Mutating a nanobody against a Pediococcus DUF2922 protein

A phenylalanine in a loop, flanked by a leucine and a valine, was the most distinctive residue of the site on this target, a DUF2922 domain-containing protein from Pediococcus. Nearby helix and strand residues supplied further hydrophobic surface.

Target sequence: MKQLDMEFVSSLGKVRHIKLKYVNDGLEPAAVKSAMTQLADLKLFVKDDEELYAKPQAAKYIETINTPLFDDEAVKA

Starting nanobody sequence: QLQLVESGGGLVQAGGSMRLSCAASRNIDYTPSGWHRQAPGKQRELVAKIDDGGPEYADSVKGRFTISRDNTKNTVYLQMNSLKVEDTAVYYCAAYSYHYLGAYWGQGTQVTVSS

Computed backbone of the complex, before any changes:
Amino acid sequence: MKQLDMEFVSSLGKVRHIKLKYVNDGLEPAAVKSAMTQLADLKLFVKDDEELYAKPQAAKYIETINTPLFDDEAVKA
Amino acid sequence: QLQLVESGGGLVQAGGSMRLSCAASRNIDYTPSGWHRQAPGKQRELVAKIDDGGPEYADSVKGRFTISRDNTKNTVYLQMNSLKVEDTAVYYCAAYSYHYLGAYWGQGTQVTVSS
């Protein structure tokens, strides 16, 4: 399973993340940066006078690999 | 594409009430949404927002405006009470779509408060 991890710096300098599952896994860097900039410009995420996602800083895809140890459901057939 | 269409604006006397609606063309469950306004000659400002953490308001409208969402109708509302002449502006609905990965804006609806 791949997720998009979008990293921001808040208006108070704290690192914050938005992680999205079920996202297109072929987005170009410029498209991701534009979407993050649009989010920052909306200012929809202000809490206690902090803009949580004030500046885009980084983005990456994270892939999780599951290694099964056992699966009783697969034996049942 | 997500499309947002505002309605409910118009002329109202000071002290009156008005309800704005923002209809979305797609499901907006859990989508961060809000209302901005722009008065003539001023910068666009956030008025109210709603997300998973609930509603938040600009100081200038706290206690007078209420944002809400009806997910069965894909619609965000702004209830405006005790209106003042300084609330006169074009009101814009905005939403951020994680699915389409970007910000989406309506075309705006005029609210005019007369004294």
């Amino acid at each position: 399973m791949k997720q998009l991890d979008m990293e921001f710096v808040s208006s108070l300098g704290k690192v914050r993340h938005i992680k999205l599952k079920y996202v297109n896994d072929g987005l170009e860097p410029a498209a991701v940066k534009s979407a993050m900039t649009q989010l920052a410009d909306l200012k929809l995420f202000v809490k206690d006078d902090e803009e949580l996602y004030a500046k885009p800083q980084a983005a990456k895809y994270i892939e999780t690999i599951n290694t099964p140890l056992f699966d009783d459901e697969a034996v049942k057939a | 594409q997500l499309q947002l269409v505002e309605s409910g604006g118009g002329l109202v006397q000071a002290g009156g009430s008005m309800r704005l609606s923002c209809a979305a063309s797609r499901n907006i469950d859990y989508t961060p949404s809000g209302w901005h306004r722009q008065a003539p000659g001023k910068q666009r400002e956030l008025v109210a927002k709603i997300d998973d953490g609930g509603p938040e308001y600009a100081d200038s409208v706290k206690g007078r405006f209420t944002i809400s969402r009806d997910n069965t109708k894909n619609t965000v509302y702004l209830q405006m009470n005790s209106l003042k002449v300084e609330d006169t502006a074009v009101y814009y609905c905005a939403a951020y779509s994680y699915h389409y990965l970007g910000a989406y804006w309506g075309q705006g609806t005029q609210v005019t408060v007369s004294s």

Structures and outcomes alike were computed rather than measured, each effect resting on a model's assessment of the interface. Numbering ran sequentially along each chain, not by an antibody scheme.

At the start, the binder's CDR3 lay against target helix residues Ala35, Gln38, Leu39 and Leu42 and reached Met6 and Leu20 on the strands. Binder Pro32 and Lys49 met the target loop at Phe45 and Leu44, respectively.

1. The mutation p.Ala103Leu replaced a CDR3 alanine that lay against target Gln38 and Leu42, its backbone hydrogen-bonded to Gln38. With this change, the complex was predicted to form less readily. No reliable pose emerged, perhaps because the original arrangement had little room for leucine.

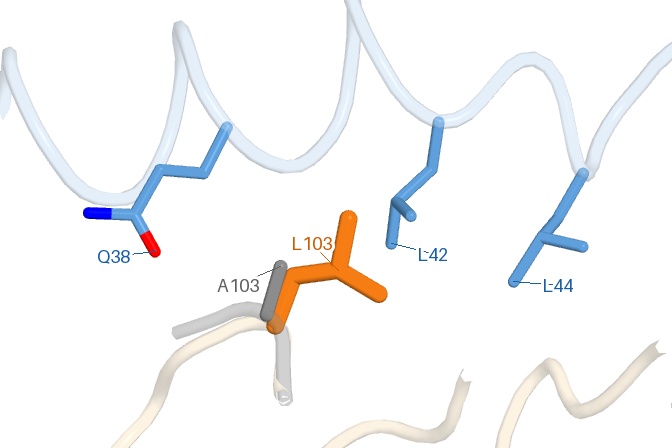
The mutation p.Ala103Leu is overlaid on the earlier pose, with the old side chain gray, the new one orange, and target Gln38, Leu42 and Leu44 blue. The close-ups each come from a single predicted structure, whose polar contacts are dashed; the description keeps to bonds found in a majority of the models.

2. In CDR3, p.Gly102Arg replaced a glycine that grazed target Ala35 and Gln38. It appeared to improve predicted binding and was carried forward. Arginine only brushed Gln38. Binder Leu46 gained contact with target Leu44, while binder Lys49 lost its hydrogen bond there and binder Leu101 drew away from target Met6. These contacts did not clearly explain the gain.

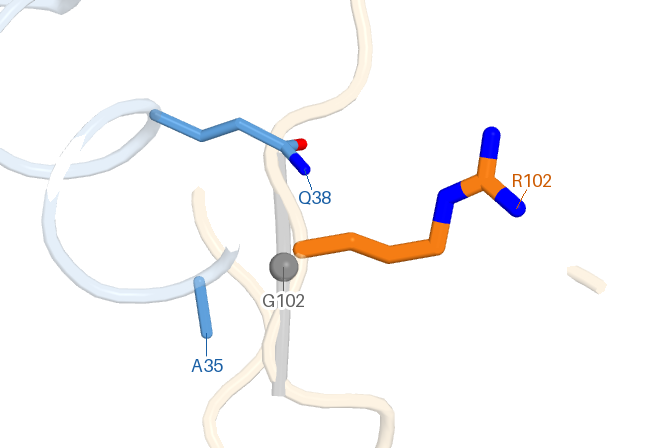
The site of p.Gly102Arg is shown with target Ala35 and Gln38.

3. Here p.Tyr96Phe and p.Arg102Pro were examined. Binder Tyr96, in CDR3, had hydrogen-bonded to the backbone of target Ala35 and rested against Gln38, Leu39 and Leu42; binder Arg102 had brushed Gln38. Predicted binding was greatly diminished, with no dependable pose. Losing the hydroxyl or constraining the loop with proline could have been responsible.

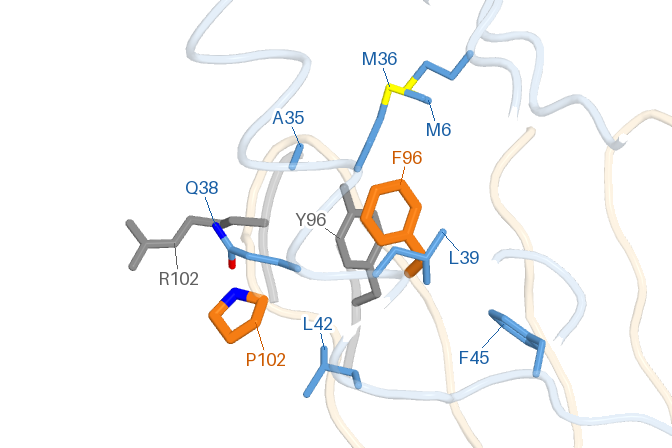
The pair p.Tyr96Phe and p.Arg102Pro is shown near target Ala35, Gln38, Leu39 and Leu42.

4. The mutations p.Gly34Arg in CDR1 and p.Arg102His in CDR3 replaced residues that lightly touched target Leu44 and Gln38, respectively. Engineered into the running best, they greatly loosened modelled binding. The binder could not be placed with confidence. Arginine may have crowded the space left by glycine, although neither change was tested alone.

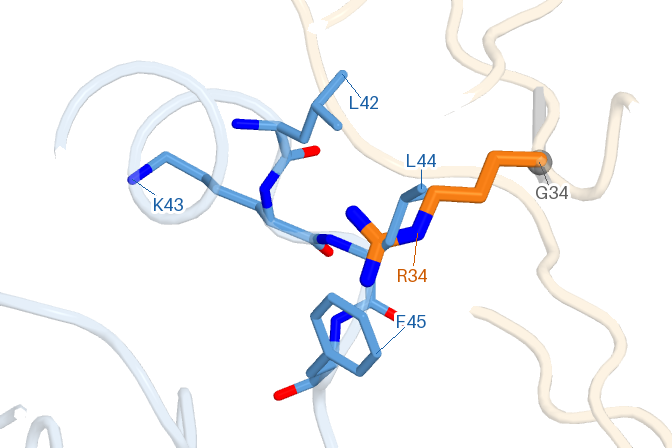
An overlay on the earlier pose shows p.Gly34Arg near target Leu42, Leu44 and Phe45.

5. The next variant combined p.Pro32Ala, at the CDR1 contact with target Phe45, and p.Tyr98Phe, at the CDR3 contact with target Ile18 and Leu20. The complex was predicted to form more readily, and both were kept. Ala32 and Phe98 retained those contacts, and Phe98 added target Leu39 and Phe45. A ring without a hydroxyl plausibly suited this nonpolar patch, but either mutation could have supplied the gain.

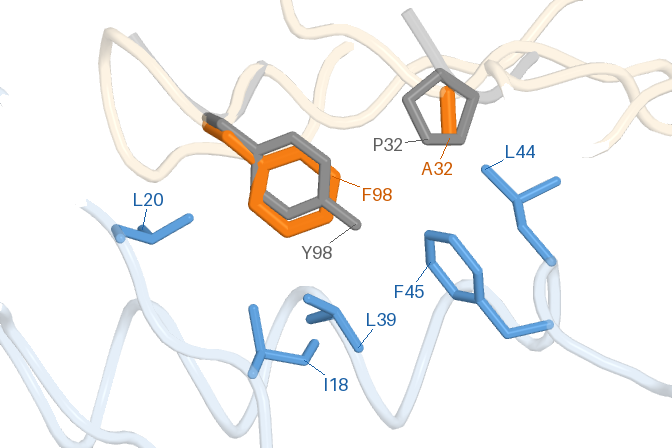
The mutations p.Tyr98Phe and p.Pro32Ala are drawn with target Ile18, Leu20, Leu39 and Phe45.

6. At the base of CDR3, p.Ala95Tyr replaced a residue that scarcely reached target Leu42 and Leu44. It appeared to impair predicted binding severely. Tyrosine made only the same marginal contacts, so its ring may have disturbed the binder's own packing.

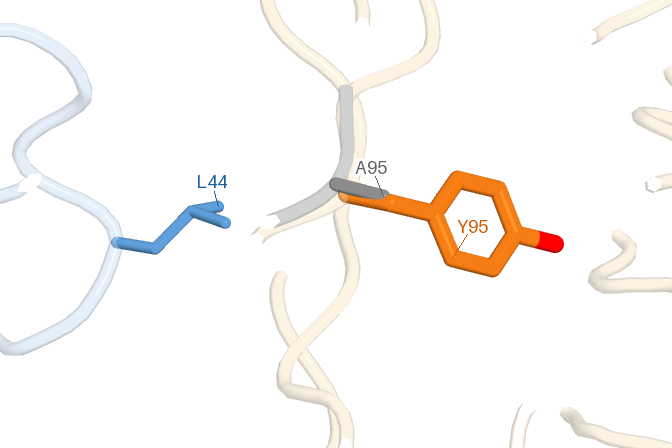
The site of p.Ala95Tyr is shown beside target Leu44.

7. Here p.Glu56Trp in CDR2 and p.Leu101Ser in CDR3 were examined. The glutamate had skirted target Val46 and Lys47, and the leucine had lightly touched target Leu4, Leu20, Val23, Leu27 and Ala35. Computed binding was sharply diminished, and the pose was uncertain. Serine may have covered that hydrophobic surface poorly, or tryptophan may have removed a useful charge near Lys47.

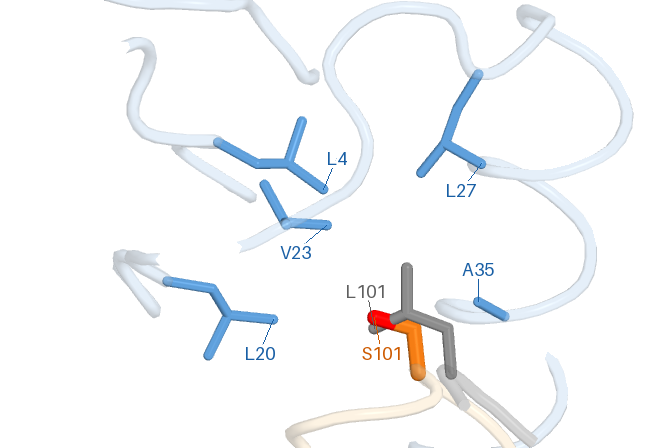
The mutation p.Leu101Ser is drawn among target Leu4, Leu20, Val23, Leu27 and Ala35.

8. The reversion p.Phe98Tyr, at the ring touching target Ile18, Leu20, Leu39 and Phe45, came with p.Leu101Gly, at the leucine bordering the hydrophobic surface. Engineered into the running best, they greatly loosened predicted binding. The binder shifted, with Tyr98 meeting target Met6, Ile18, Leu20 and Ala35 and Gly101 grazing target Gln38. Binder Tyr96 and Ala103 lost interactions with Gln38, and binder Leu46 left target Leu44. Added polarity and a more flexible loop might both have contributed.

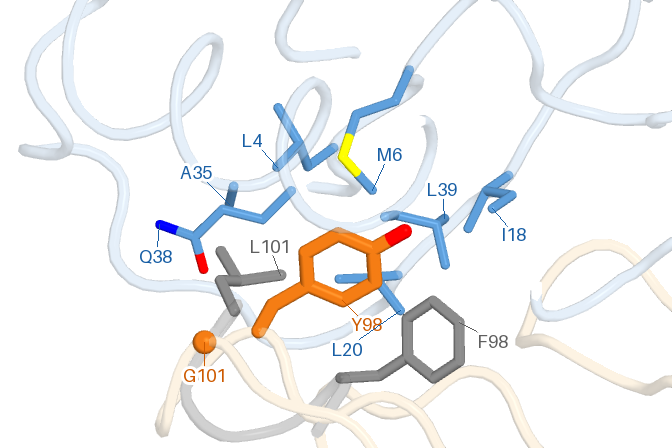
The pair p.Phe98Tyr and p.Leu101Gly is shown with target Met6, Ile18, Leu20, Ala35 and Gln38.

9. The mutation p.Ser33Phe changed a CDR1 residue grazing target Leu44, while p.Tyr96Asn replaced the ring lying on the target helix. With both, the complex was expected to form far less readily. No trustworthy pose resulted. Asparagine was probably too short and polar to cover target Leu39 and Leu42, though the new phenylalanine could also have interfered.

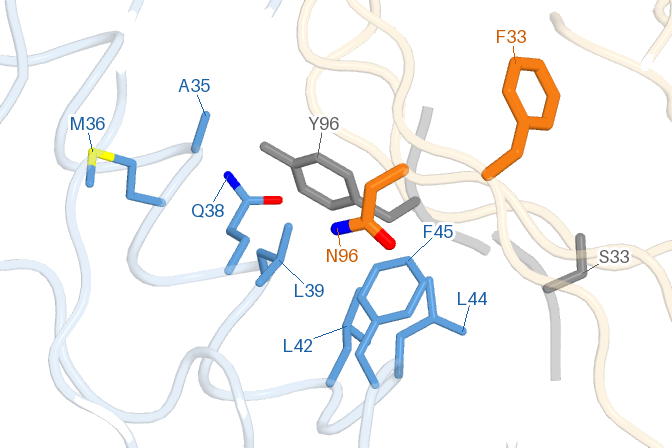
The mutations p.Tyr96Asn and p.Ser33Phe are drawn with target Ala35, Leu39, Leu42 and Leu44.

10. Next, p.Tyr96Asn was paired with p.Ala103Arg, changing two residues that both contacted target Gln38 and Leu42. The pair appeared to impair modelled binding greatly, leaving the pose unresolved. Loss of the ring was again a likely cause, possibly compounded by a bulky, charged residue beside Leu42.

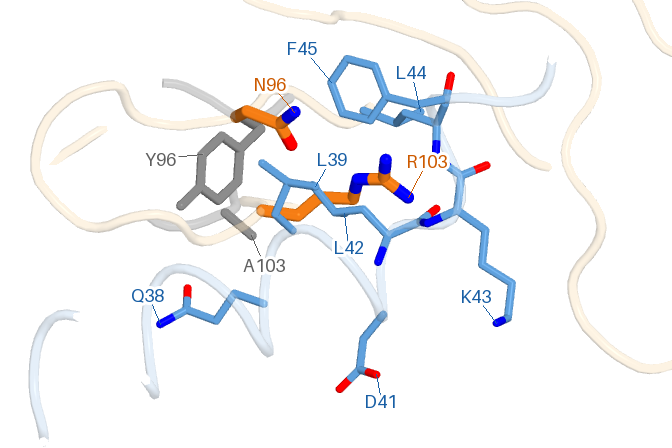
An overlay on the earlier pose shows p.Tyr96Asn and p.Ala103Arg near target Gln38, Asp41 and Leu42.

11. Here p.Asp51Ser and p.Tyr96Pro were examined, replacing a CDR2 aspartate at the edge of target Phe45 and the tyrosine bonded to target Ala35. Predicted binding was greatly diminished. Ser51 had no consistent contact, and Pro96 met target Leu42 and Phe45 without the hydrogen bond. Binder Leu101 gained target Met6, while binder Leu46 lost target Leu44. Reduced coverage of the helix probably contributed.

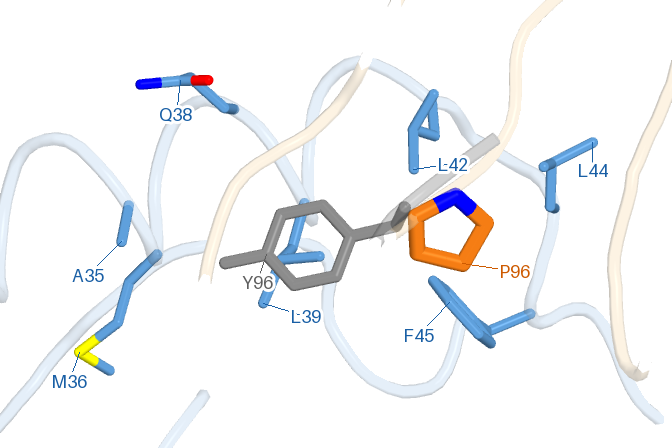
The site of p.Tyr96Pro is shown with target Ala35, Gln38, Leu42 and Phe45.

12. The mutation p.Ala103His returned to the alanine against target Gln38 and Leu42. Engineered into the running best, it roughly preserved predicted binding and was not kept. The binder moved, and His103 retained only Leu42. Binder His36 lost its bond to Leu42, and binder Leu46 and Lys49 left target Leu44. In possible compensation, binder Tyr30 reached target Leu20 and Val23 and hydrogen-bonded to the backbone of Tyr22.

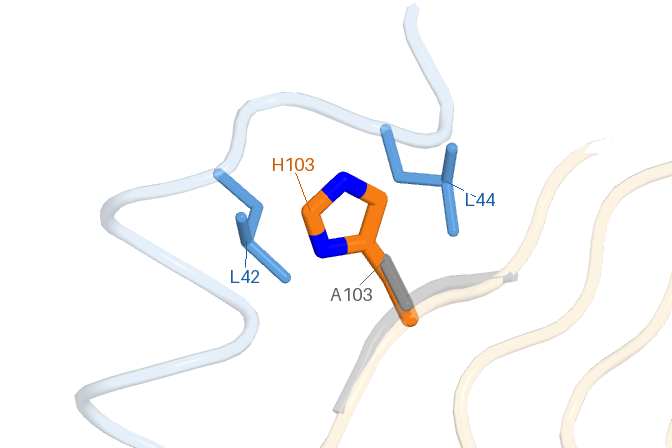
The mutation p.Ala103His is shown near target Leu42 and Leu44, with the old binder overlaid on the new pose.

13. The mutation p.Ala95Phe replaced the alanine bordering target Leu42 and Leu44. With it, the complex was predicted to form less readily. Phenylalanine merely grazed Leu42, suggesting, as tyrosine had, that a rigid ring fitted poorly here.

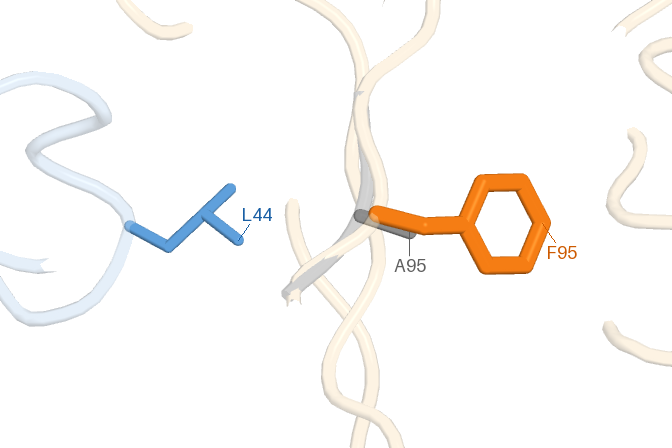
The site of p.Ala95Phe is shown beside target Leu44.

14. Together, p.Tyr96Phe and p.Ala103Gly trimmed the residues hydrogen-bonded to target Ala35 and Gln38, respectively. They appeared to have essentially no effect on predicted binding and were not retained. Phe96 lost the bond but lay against target Ala35, Leu39 and Leu42, while Gly103 kept its backbone bond. The hydroxyl thus seemed dispensable in this setting, which cast suspicion on the proline in variant 3.

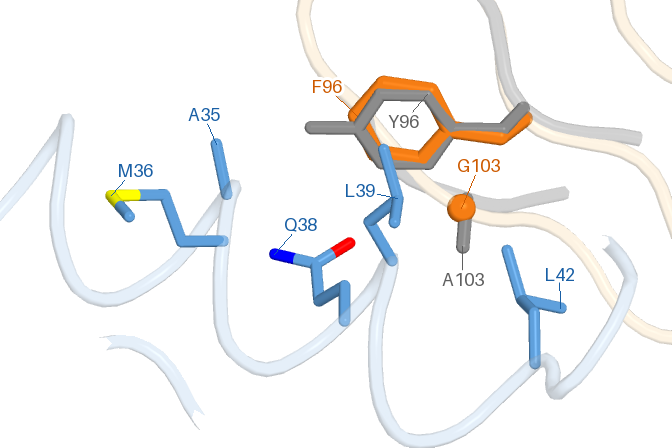
The pair p.Tyr96Phe and p.Ala103Gly is drawn with target Ala35, Gln38, Leu39 and Leu42.

15. Here p.Lys49Ile and p.Ala103Met were examined. The CDR2 lysine had rested on target Leu44 and Phe45, and the alanine on target Gln38 and Leu42. Computed binding was diminished. In a shifted pose, Ile49 met target Phe45 and Tyr53, and Met103 met Leu44 and Phe45. Binder His36 moved to that loop and binder Tyr30 reached target Val23, but binder Ala32 and Leu46 lost their loop contacts. The new contacts apparently did not repay the losses.

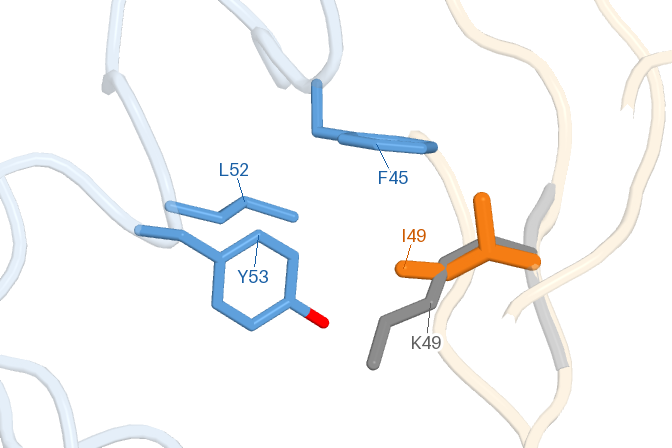
The mutation p.Lys49Ile is shown near target Phe45, Leu52 and Tyr53, with the old binder overlaid on the new pose.

16. The mutations p.Asp51Ala and p.Tyr96Gln replaced the aspartate brushing target Phe45 and the tyrosine covering the target helix. Engineered into the running best, they greatly loosened modelled binding. No reliable pose was found, consistent with a need for an aromatic ring at binder position 96, though the alanine's share was unknown.

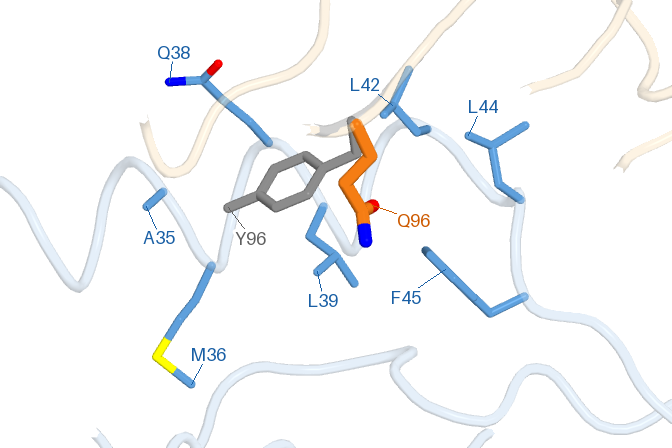
An overlay on the earlier pose shows p.Tyr96Gln near target Ala35, Gln38, Leu39 and Leu42.

17. The mutation p.Ala95Met, at the fringe of target Leu42 and Leu44, was combined with p.Ala103Gly, at the contact with target Gln38 and Leu42. The complex was predicted to form more readily, and both were kept. Met95 only brushed Leu44, and Gly103 only Leu42. The binder shifted, losing its His36 bond to Leu42 and its Leu46 and Lys49 contacts with Leu44. Binder Tyr30 settled against target Leu20 and Tyr22, hydrogen-bonding to the latter's backbone. The gain probably came from this repositioning and could not be assigned to either mutation alone.

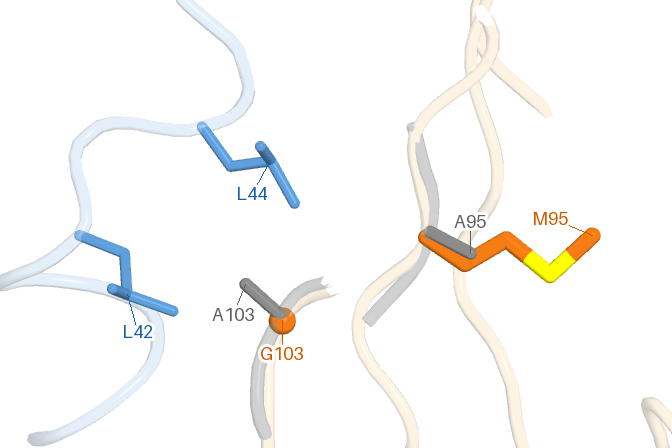
The pair p.Ala103Gly and p.Ala95Met is shown near target Leu42 and Leu44, with the old binder overlaid on the new pose.

Variant 17 was the best overall, carrying p.Pro32Ala, p.Ala95Met, p.Tyr98Phe, p.Gly102Arg and p.Ala103Gly. Its interface was confidently modelled, and its predicted binding was far better than that of the starting design.

Final sequence: QLQLVESGGGLVQAGGSMRLSCAASRNIDYTASGWHRQAPGKQRELVAKIDDGGPEYADSVKGRFTISRDNTKNTVYLQMNSLKVEDTAVYYCAMYSFHYLRGYWGQGTQVTVSS

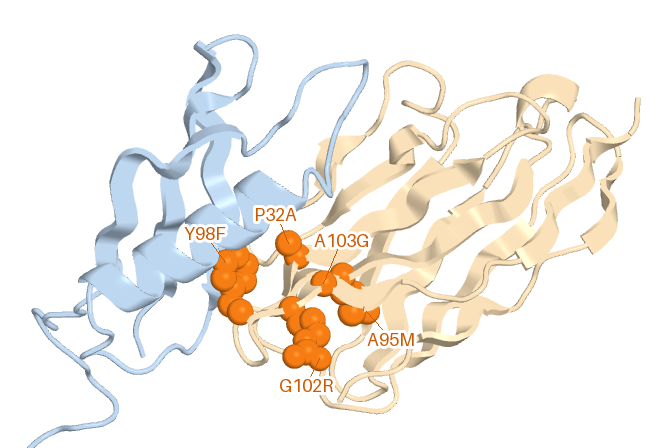
The whole final complex is shown with the target pale blue, the binder pale orange and the side chains that differ from the start as orange spheres.

For this target, the predictions favored two CDR3 rings on hydrophobic surface. Binder position 96 covered target Leu39 and Leu42 with tyrosine, or with phenylalanine when paired with Gly103. Binder Phe98 covered target Met6, Ile18, Leu20 and Ala35. Around them, binder Tyr30 met target Leu20, Tyr22 and Val23, while binder Ala32, His36, Leu46, Lys49 and Trp105 held the target loop at Leu44 and Phe45. Polar contacts completed the final model, including a backbone bond from binder Asp52 to target Lys19 and salt bridges from binder Glu56 to target Arg16 and Lys47.

At supporting binder positions, the predictions favored arginine at 102 and flexible methionine at 95 together with glycine at 103. They disfavored aromatic rings at 95 and leucine at 103. On the weaker evidence of paired mutations, they also argued against nonaromatic residues at 96, serine or glycine in place of Leu101, proline at 102, and bulky side chains at 33 or 34.